# Fitting a nanobody to a carboxypeptidase-like regulatory domain

How do you bind a surface where greasy side chains sit among charged ones? Covering the hydrophobic groups can be rewarding, but pushing water away from a charge is costly unless a polar partner takes its place. That is the problem posed by this site on a carboxypeptidase-like regulatory domain-containing protein from Flavobacteriaceae.

The target sequence: MRLIQISLCCFFLFLASCQDTNLVSGKIYDNQNQPLDSVKVLVNGTDIYTYSDEKGDFKINTNGLGDELLFDKSGYELKFEELNDNLSDLKILLKQKQ

The starting nanobody: QVQLQESGGGLVQPGGSLRLSCAASGSDIGIDFAGWYRQAPGKQREPVAISTSDDNTYYAEPVKGRFTISRDNAQNKVYLQMNSLKPEDTAVYYCWLFLRDDGSSSWGQGTQVTVSS

Backbone model:
Amino acid sequence: MRLIQISLCCFFLFLASCQDTNLVSGKIYDNQNQPLDSVKVLVNGTDIYTYSDEKGDFKINTNGLGDELLFDKSGYELKFEELNDNLSDLKILLKQKQ
Amino acid sequence: QVQLQESGGGLVQPGGSLRLSCAASGSDIGIDFAGWYRQAPGKQREPVAISTSDDNTYYAEPVKGRFTISRDNAQNKVYLQMNSLKPEDTAVYYCWLFLRDDGSSSWGQGTQVTVSS
């Protein structure tokens, strides 16, 4: 009885400890305010990356390894975004190359 | 794991030029992003120039018009041409590569650039 409760409590505490405060989220748009999918989002200087989905949404955990994001999609200008205290609901505008 | 070696650093007078070189070990590597970063004493490492396989470039404002990043994919080399050097360009310069196929990245060990009269 007690051993099962202790194990379950420790399991929840470890899961809560694994929740990361470096999670960044946002949405990516083009010049016409349309969502952009398949944008590579890279934590600058690392190998931590993801892609935006069909709604233009992205979510990336920096793991404390960087404070800048690169946004790259073929046909679009490279976007460099410096992270600050606001890590959720970022709005990223990518400009098409001429 | 790809290993990177920078070269071409040194002591130069203000207004001078240096060309940094970054050689990547290994065969058939696909470089997606290539970059040069620098770290001055007591400061954080900062991006200087970044190139993508898509010919996009980024240059930090203090170096725009003076520095040029280029790459030779056949030789797995990345270059930084630094012109009109200033004392504030004094730093250790690091090469960084992000590889397309496996999504890995690597840092070089750095090369010292010193701009002093």

Residues are numbered sequentially along each chain, without an antibody numbering scheme. All structures and binding outcomes here are computational predictions, and none has been measured.

At the start, the binder's F33, W96 and F98 gather around target L42, while its D32 pairs with target K40. The CDR2 loop lies along target S74, L78, F80 and K97, and framework residues Y37 and W107 meet the target loop holding N44 and G45. Each mutant is built on the best design so far and compared with it.

## N56L

With N56L in CDR2, predicted binding is reduced. The asparagine hydrogen bonds to target K97 and the backbone of Y76, and rests against L78. Leucine is similar in size but cannot make those bonds, which may be why the model finds no convincing placement for this mutant.

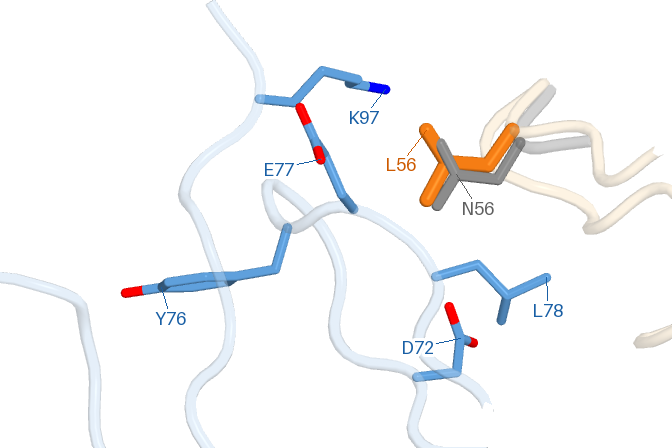
N56L near target Y76, L78 and K97, with the old side chain gray, the new one orange and target residues blue. These views use one predicted model apiece and draw its polar contacts as dashes; the text goes by what most predictions agree on, which may be fewer bonds.

## D54E/N56D

The CDR2 pair D54E/N56D leaves predicted binding about the same. The longer E54 forms a salt bridge with target K97 and hydrogen bonds to S74 and the G75 backbone. D56 bonds to the target's L78 backbone but gives up the asparagine's bonds to Y76 and K97. Gains and losses seem to cancel, and the starting design stays.

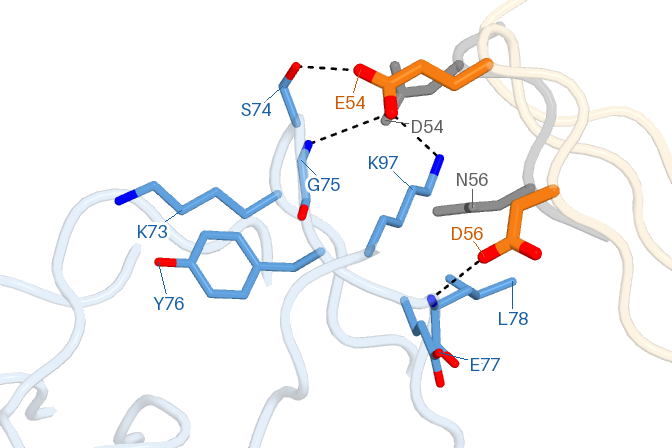
D54E/N56D beside target S74, G75, Y76, L78 and K97.

## Y58V/G103N

Y58V/G103N also scores level with the start. In CDR2, valine settles against target L78 and F80, where tyrosine only grazed L78. In CDR3, N103 adds a hydrogen bond to target Y49. These extra contacts bring no predicted benefit, and the pair is not kept.

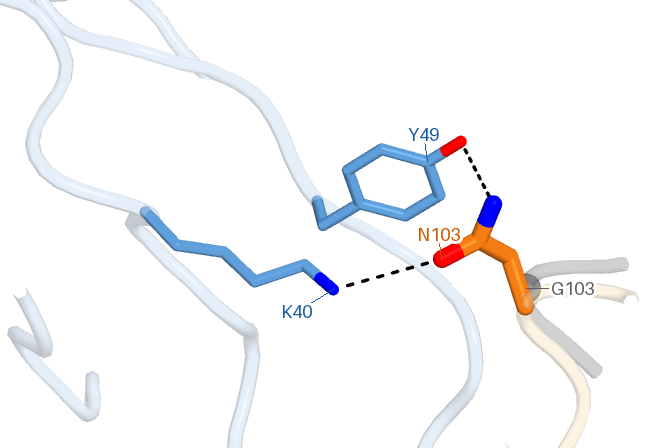
G103N with target K40 and Y49.

## D32E/Y58V

D32E/Y58V outperforms the start in silico and becomes the best design so far. V58 again meets target L78 and F80. In CDR1, E32 keeps the salt bridge to target K40 and remains near the like-charged D72. Elsewhere, binder Y37 gains a bond to the target's G45 backbone, while binder N56 stops packing against K97.

Glutamate's extra reach may ease the fit between opposite charges, and valine suits a hydrophobic patch. Neither mutation is tested alone, so the credit belongs to the pair.

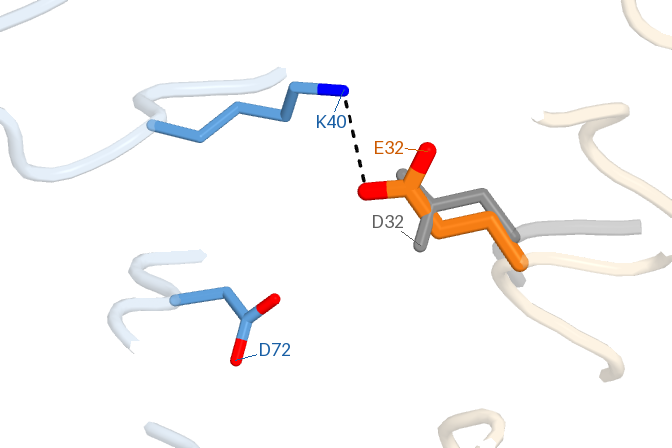
D32E with target K40 and D72.

## F98I/G103Y

Predicted binding is much weaker with F98I/G103Y in CDR3, and no reliable complex emerges. F98 had spread its ring across target L42, D47 and Y49, while G103 only skimmed the latter two. Isoleucine may cover that surface poorly, or tyrosine may crowd its edge.

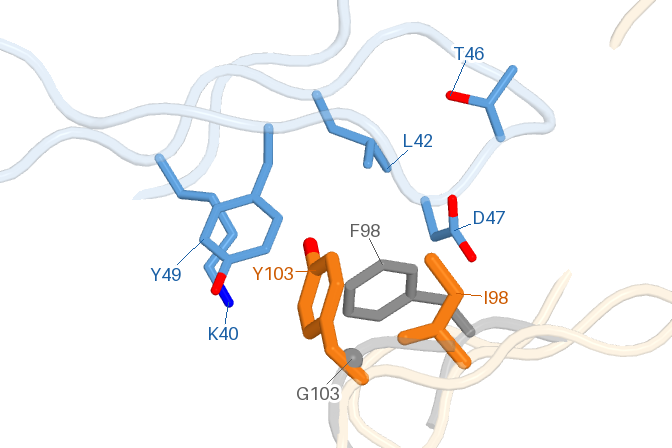
F98I/G103Y near target L42, D47 and Y49.

## I50M/W96S/F98D

I50M/W96S/F98D scores far below the best design so far, with no trustworthy pose. Binder I50 had sat against target L70, L78 and F80, W96 against L42 and G45, and F98 against L42, D47 and Y49. Removing both rings probably uncovers L42, and the new aspartate could repel target D47. The methionine's part is unknown.

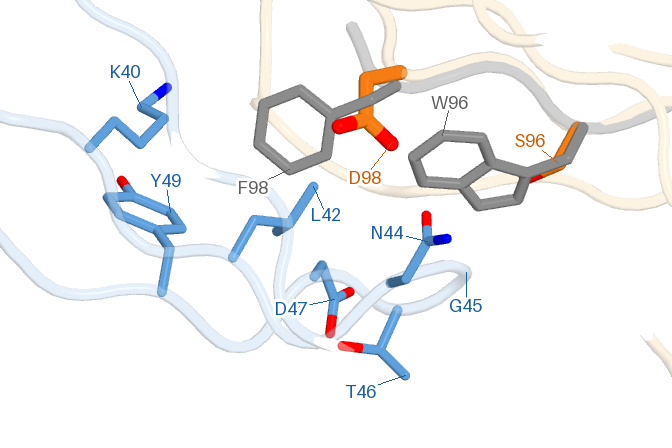
W96S/F98D overlaid on the earlier design's pose, near target L42, G45, D47 and Y49.

## T52L/N56D/S104T

By the model, T52L/N56D/S104T is far less likely to bind, and its placement is uncertain. In CDR2, T52 had touched target L78, and N56 had bonded to the Y76 backbone beside E77. CDR3's S104 only brushed target D47. Leucine may be too bulky or greasy here, and D56 could repel E77, although N56D was tolerated alongside D54E.

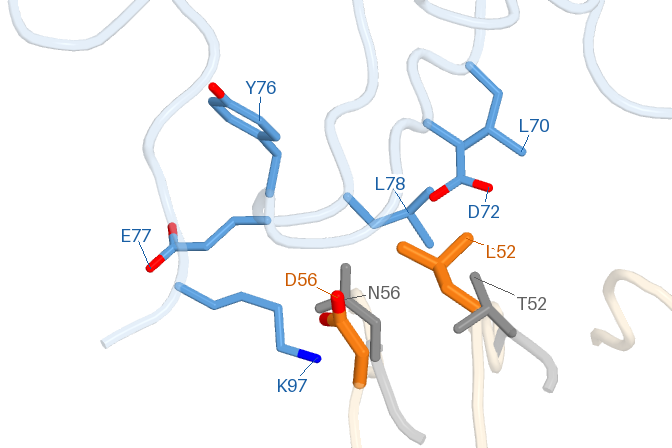
T52L/N56D overlaid on the earlier design's pose, near target D72, Y76, E77 and L78.

## F98N/S104Y/S105P

The CDR3 mutant F98N/S104Y/S105P underperforms badly in silico and cannot be positioned with confidence. It trades the ring covering target L42 and Y49 for a small amide. The serines had made only glancing contact with the target's G45 to D47 stretch, but a bulky tyrosine and a rigid proline could also reshape the binder's loop.

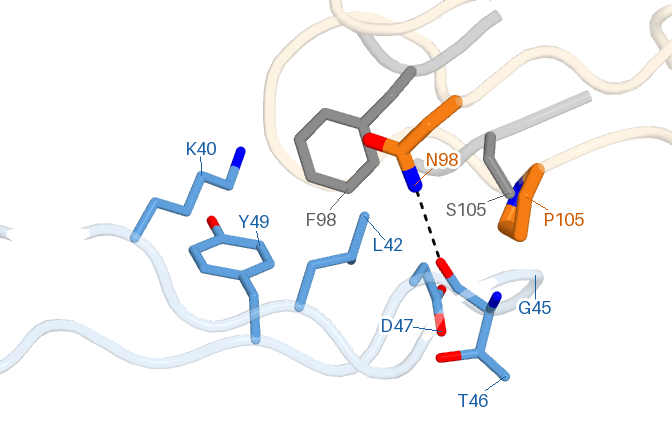
F98N/S105P near target L42, G45, T46, D47 and Y49.

## F33W/N56H/T57V

F33W/N56H/T57V sharply reduces predicted binding, leaving no dependable pose. CDR1's F33 had nestled among target K40, L42, L70 and D72, a space that may be too tight for tryptophan. Histidine could also disturb the bond from binder position 56 to the target's Y76 backbone. T57 had scarcely reached target L78, and the effects cannot be separated.

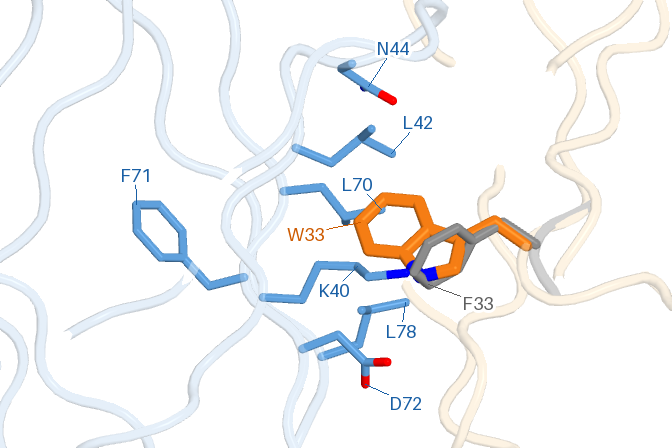
F33W overlaid on the earlier design's pose, among target K40, L42, L70 and D72.

## N56D/S105G

For N56D/S105G, predicted binding is far weaker and the model settles on no clear arrangement. Aspartate lacks the amide hydrogens that N56 can offer the target's Y76 backbone, and it brings negative charge near E77. Glycine may loosen CDR3 where S105 grazed target G45, T46 and D47. Either could contribute.

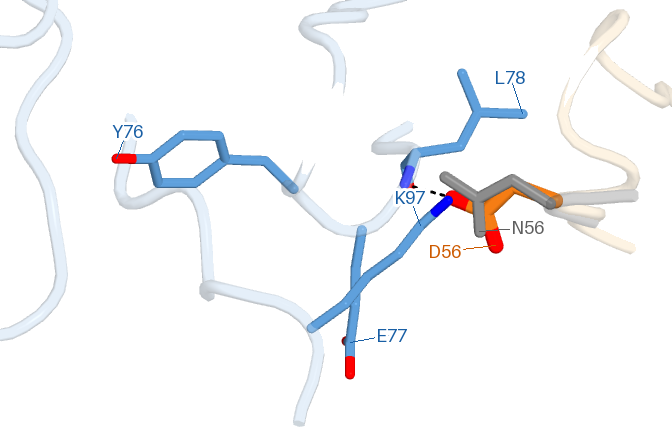
N56D with target Y76, E77, L78 and K97.

## S105Y

S105Y alone scores far below the best design so far, again without a credible pose. The serine's light contact with target G45, T46 and D47 might suggest room to spare. Instead, this position seems to sit too close to the target loop for a large ring.

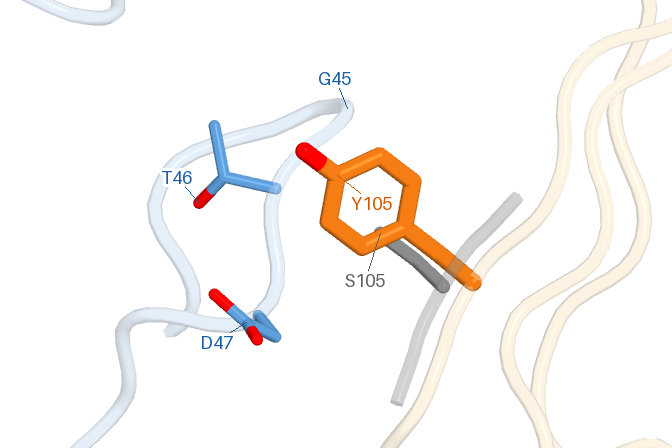
S105Y beside target G45, T46 and D47.

## W96S/F98N

W96S/F98N makes binding much less likely, by the model, and the complex is poorly defined. Both CDR3 rings had rested on target L42, with W96 extending to G45 and F98 to D47 and Y49. No new charge is involved this time, so lost hydrophobic cover is a plausible cause.

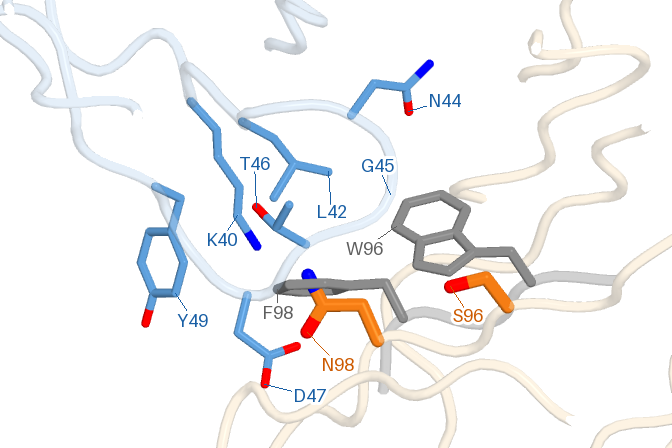
W96S/F98N near target L42, G45, D47 and Y49.

## V58L/S104T/S105R

Predicted binding drops steeply with V58L/S104T/S105R, which yields no reliable orientation. V58 had fitted against target L78 and F80, and both serines lay near D47. Arginine could in principle pair with that aspartate, but like tyrosine it may be too large for position 105. The other mutations could share the blame.

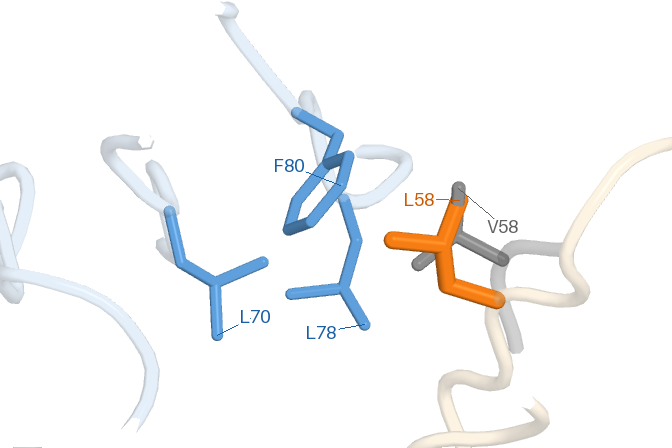
V58L with target L70, L78 and F80.

## T52N

With T52N, predicted binding is much stronger, making this the best design so far. Threonine had simply leaned on target L78, whereas asparagine hydrogen bonds to target D72. Its neutral amide plausibly satisfies a carboxylate at the rim of the hydrophobic patch, which the leucine tried earlier could not do.

Neighboring contacts shift too. Binder N56 leaves target E77 and L78 to bond with K97, and binder I50 loses contact with F80.

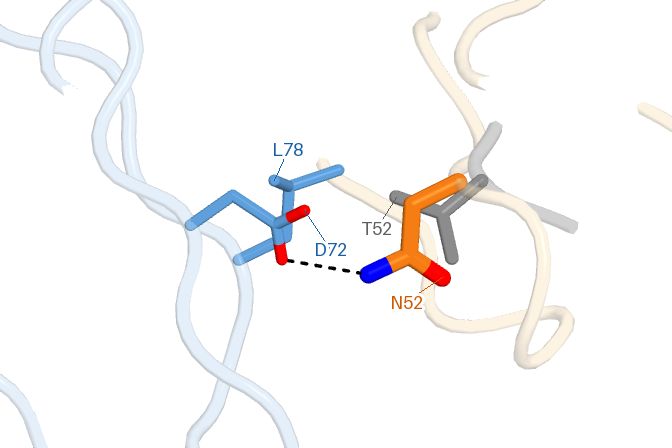
T52N with target D72 and L78.

## W96A/F98H/S105N

W96A/F98H/S105N falls far below the T52N design in silico. A96 makes no lasting contact where tryptophan covered target L42 and G45. H98 keeps L42 and bonds to the target's T46 backbone, but loses K40, D47 and Y49. N105 rests against target G45 and T46.

Binder F33 also loses target K40, and Y37 its bond to G45. The new contacts apparently cannot make up for the missing aromatic surface.

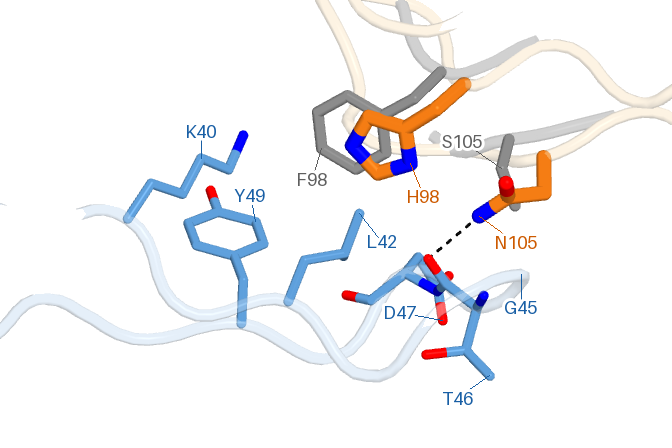
F98H/S105N near target K40, L42, G45, T46 and Y49.

## D54E/N56D/S104K

Predicted binding is improved by D54E/N56D/S104K, which becomes the best design so far. D54 had only brushed target S74 and K97, but E54 hydrogen bonds to S74 and forms a salt bridge with K97. D56 turns the asparagine's hydrogen bond to K97 into another salt bridge. K104, like the serine, hardly reaches target D47.

The same acidic pair made no difference in the starting design. It may help now because position 56 has shifted toward K97 and away from E77. However, D32E/Y58V is also present, and K104 could contribute through longer-range attraction.

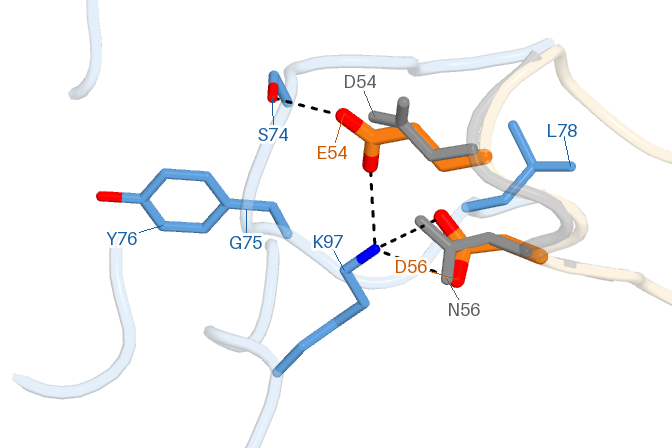
D54E/N56D with target S74, L78 and K97.

## G30D

G30D leaves predicted binding essentially unchanged. Neither glycine nor aspartate holds a contact with the target from this CDR1 position, so the added charge probably stays in water. The mutation is not kept.

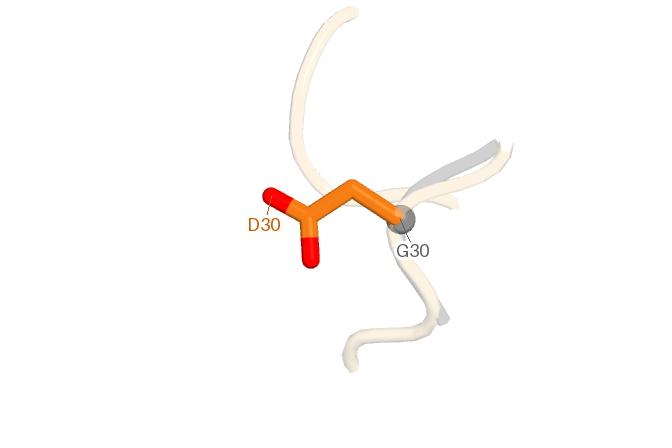
G30D, with no target residue close enough to draw.

## D102T

D102T scores about even with the best design so far and is not carried forward. This CDR3 position stays clear of the target with either side chain, so removing its charge appears to matter little.

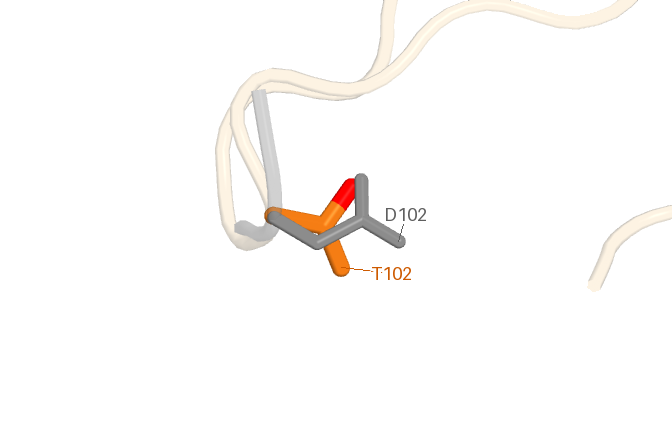
D102T, with no target residue near enough to show.

## The resulting design

The best design overall carries D32E/T52N/D54E/N56D/Y58V/S104K. Its predicted binding is far stronger than the start's, and its interface is modelled with confidence.

Its sequence: QVQLQESGGGLVQPGGSLRLSCAASGSDIGIEFAGWYRQAPGKQREPVAISNSEDDTVYAEPVKGRFTISRDNAQNKVYLQMNSLKPEDTAVYYCWLFLRDDGKSSWGQGTQVTVSS

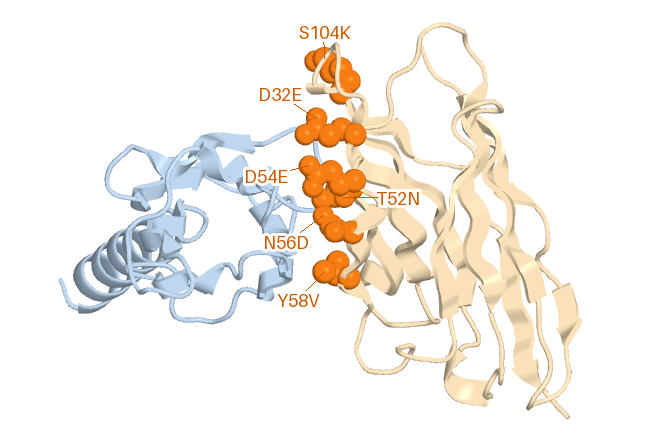
The final complex, with the target pale blue, the binder pale orange and side chains that differ from the start as orange spheres.

## What this target wants

The predictions favor an aromatic center, with binder F33, W96 and F98 covering target L42 and its neighbors. Beside it, the binder's aliphatic I50 and V58 share the target's L70, L78 and F80 patch. Framework Y37 and W107 hydrogen bond to the target's G45 backbone.

Around the rim, they favor matched polar partners. The clearest case is an asparagine at binder position 52 bonding to target D72. Acidic side chains at 54 and 56 suit target K97 in the N52 background, and E32 pairs with target K40. A small serine suits position 105, where it ends up hydrogen bonding to target D47.

The model argues against leucine at 56 and tyrosine at 105, each tested alone. Replacing the central aromatics also fares poorly every time, though always in combination with other mutations. Changes at 30 and 102, away from the target, offer no predicted gain. Keep the hydrophobic center covered, and judge each rim charge by the neighbors it has in the current design.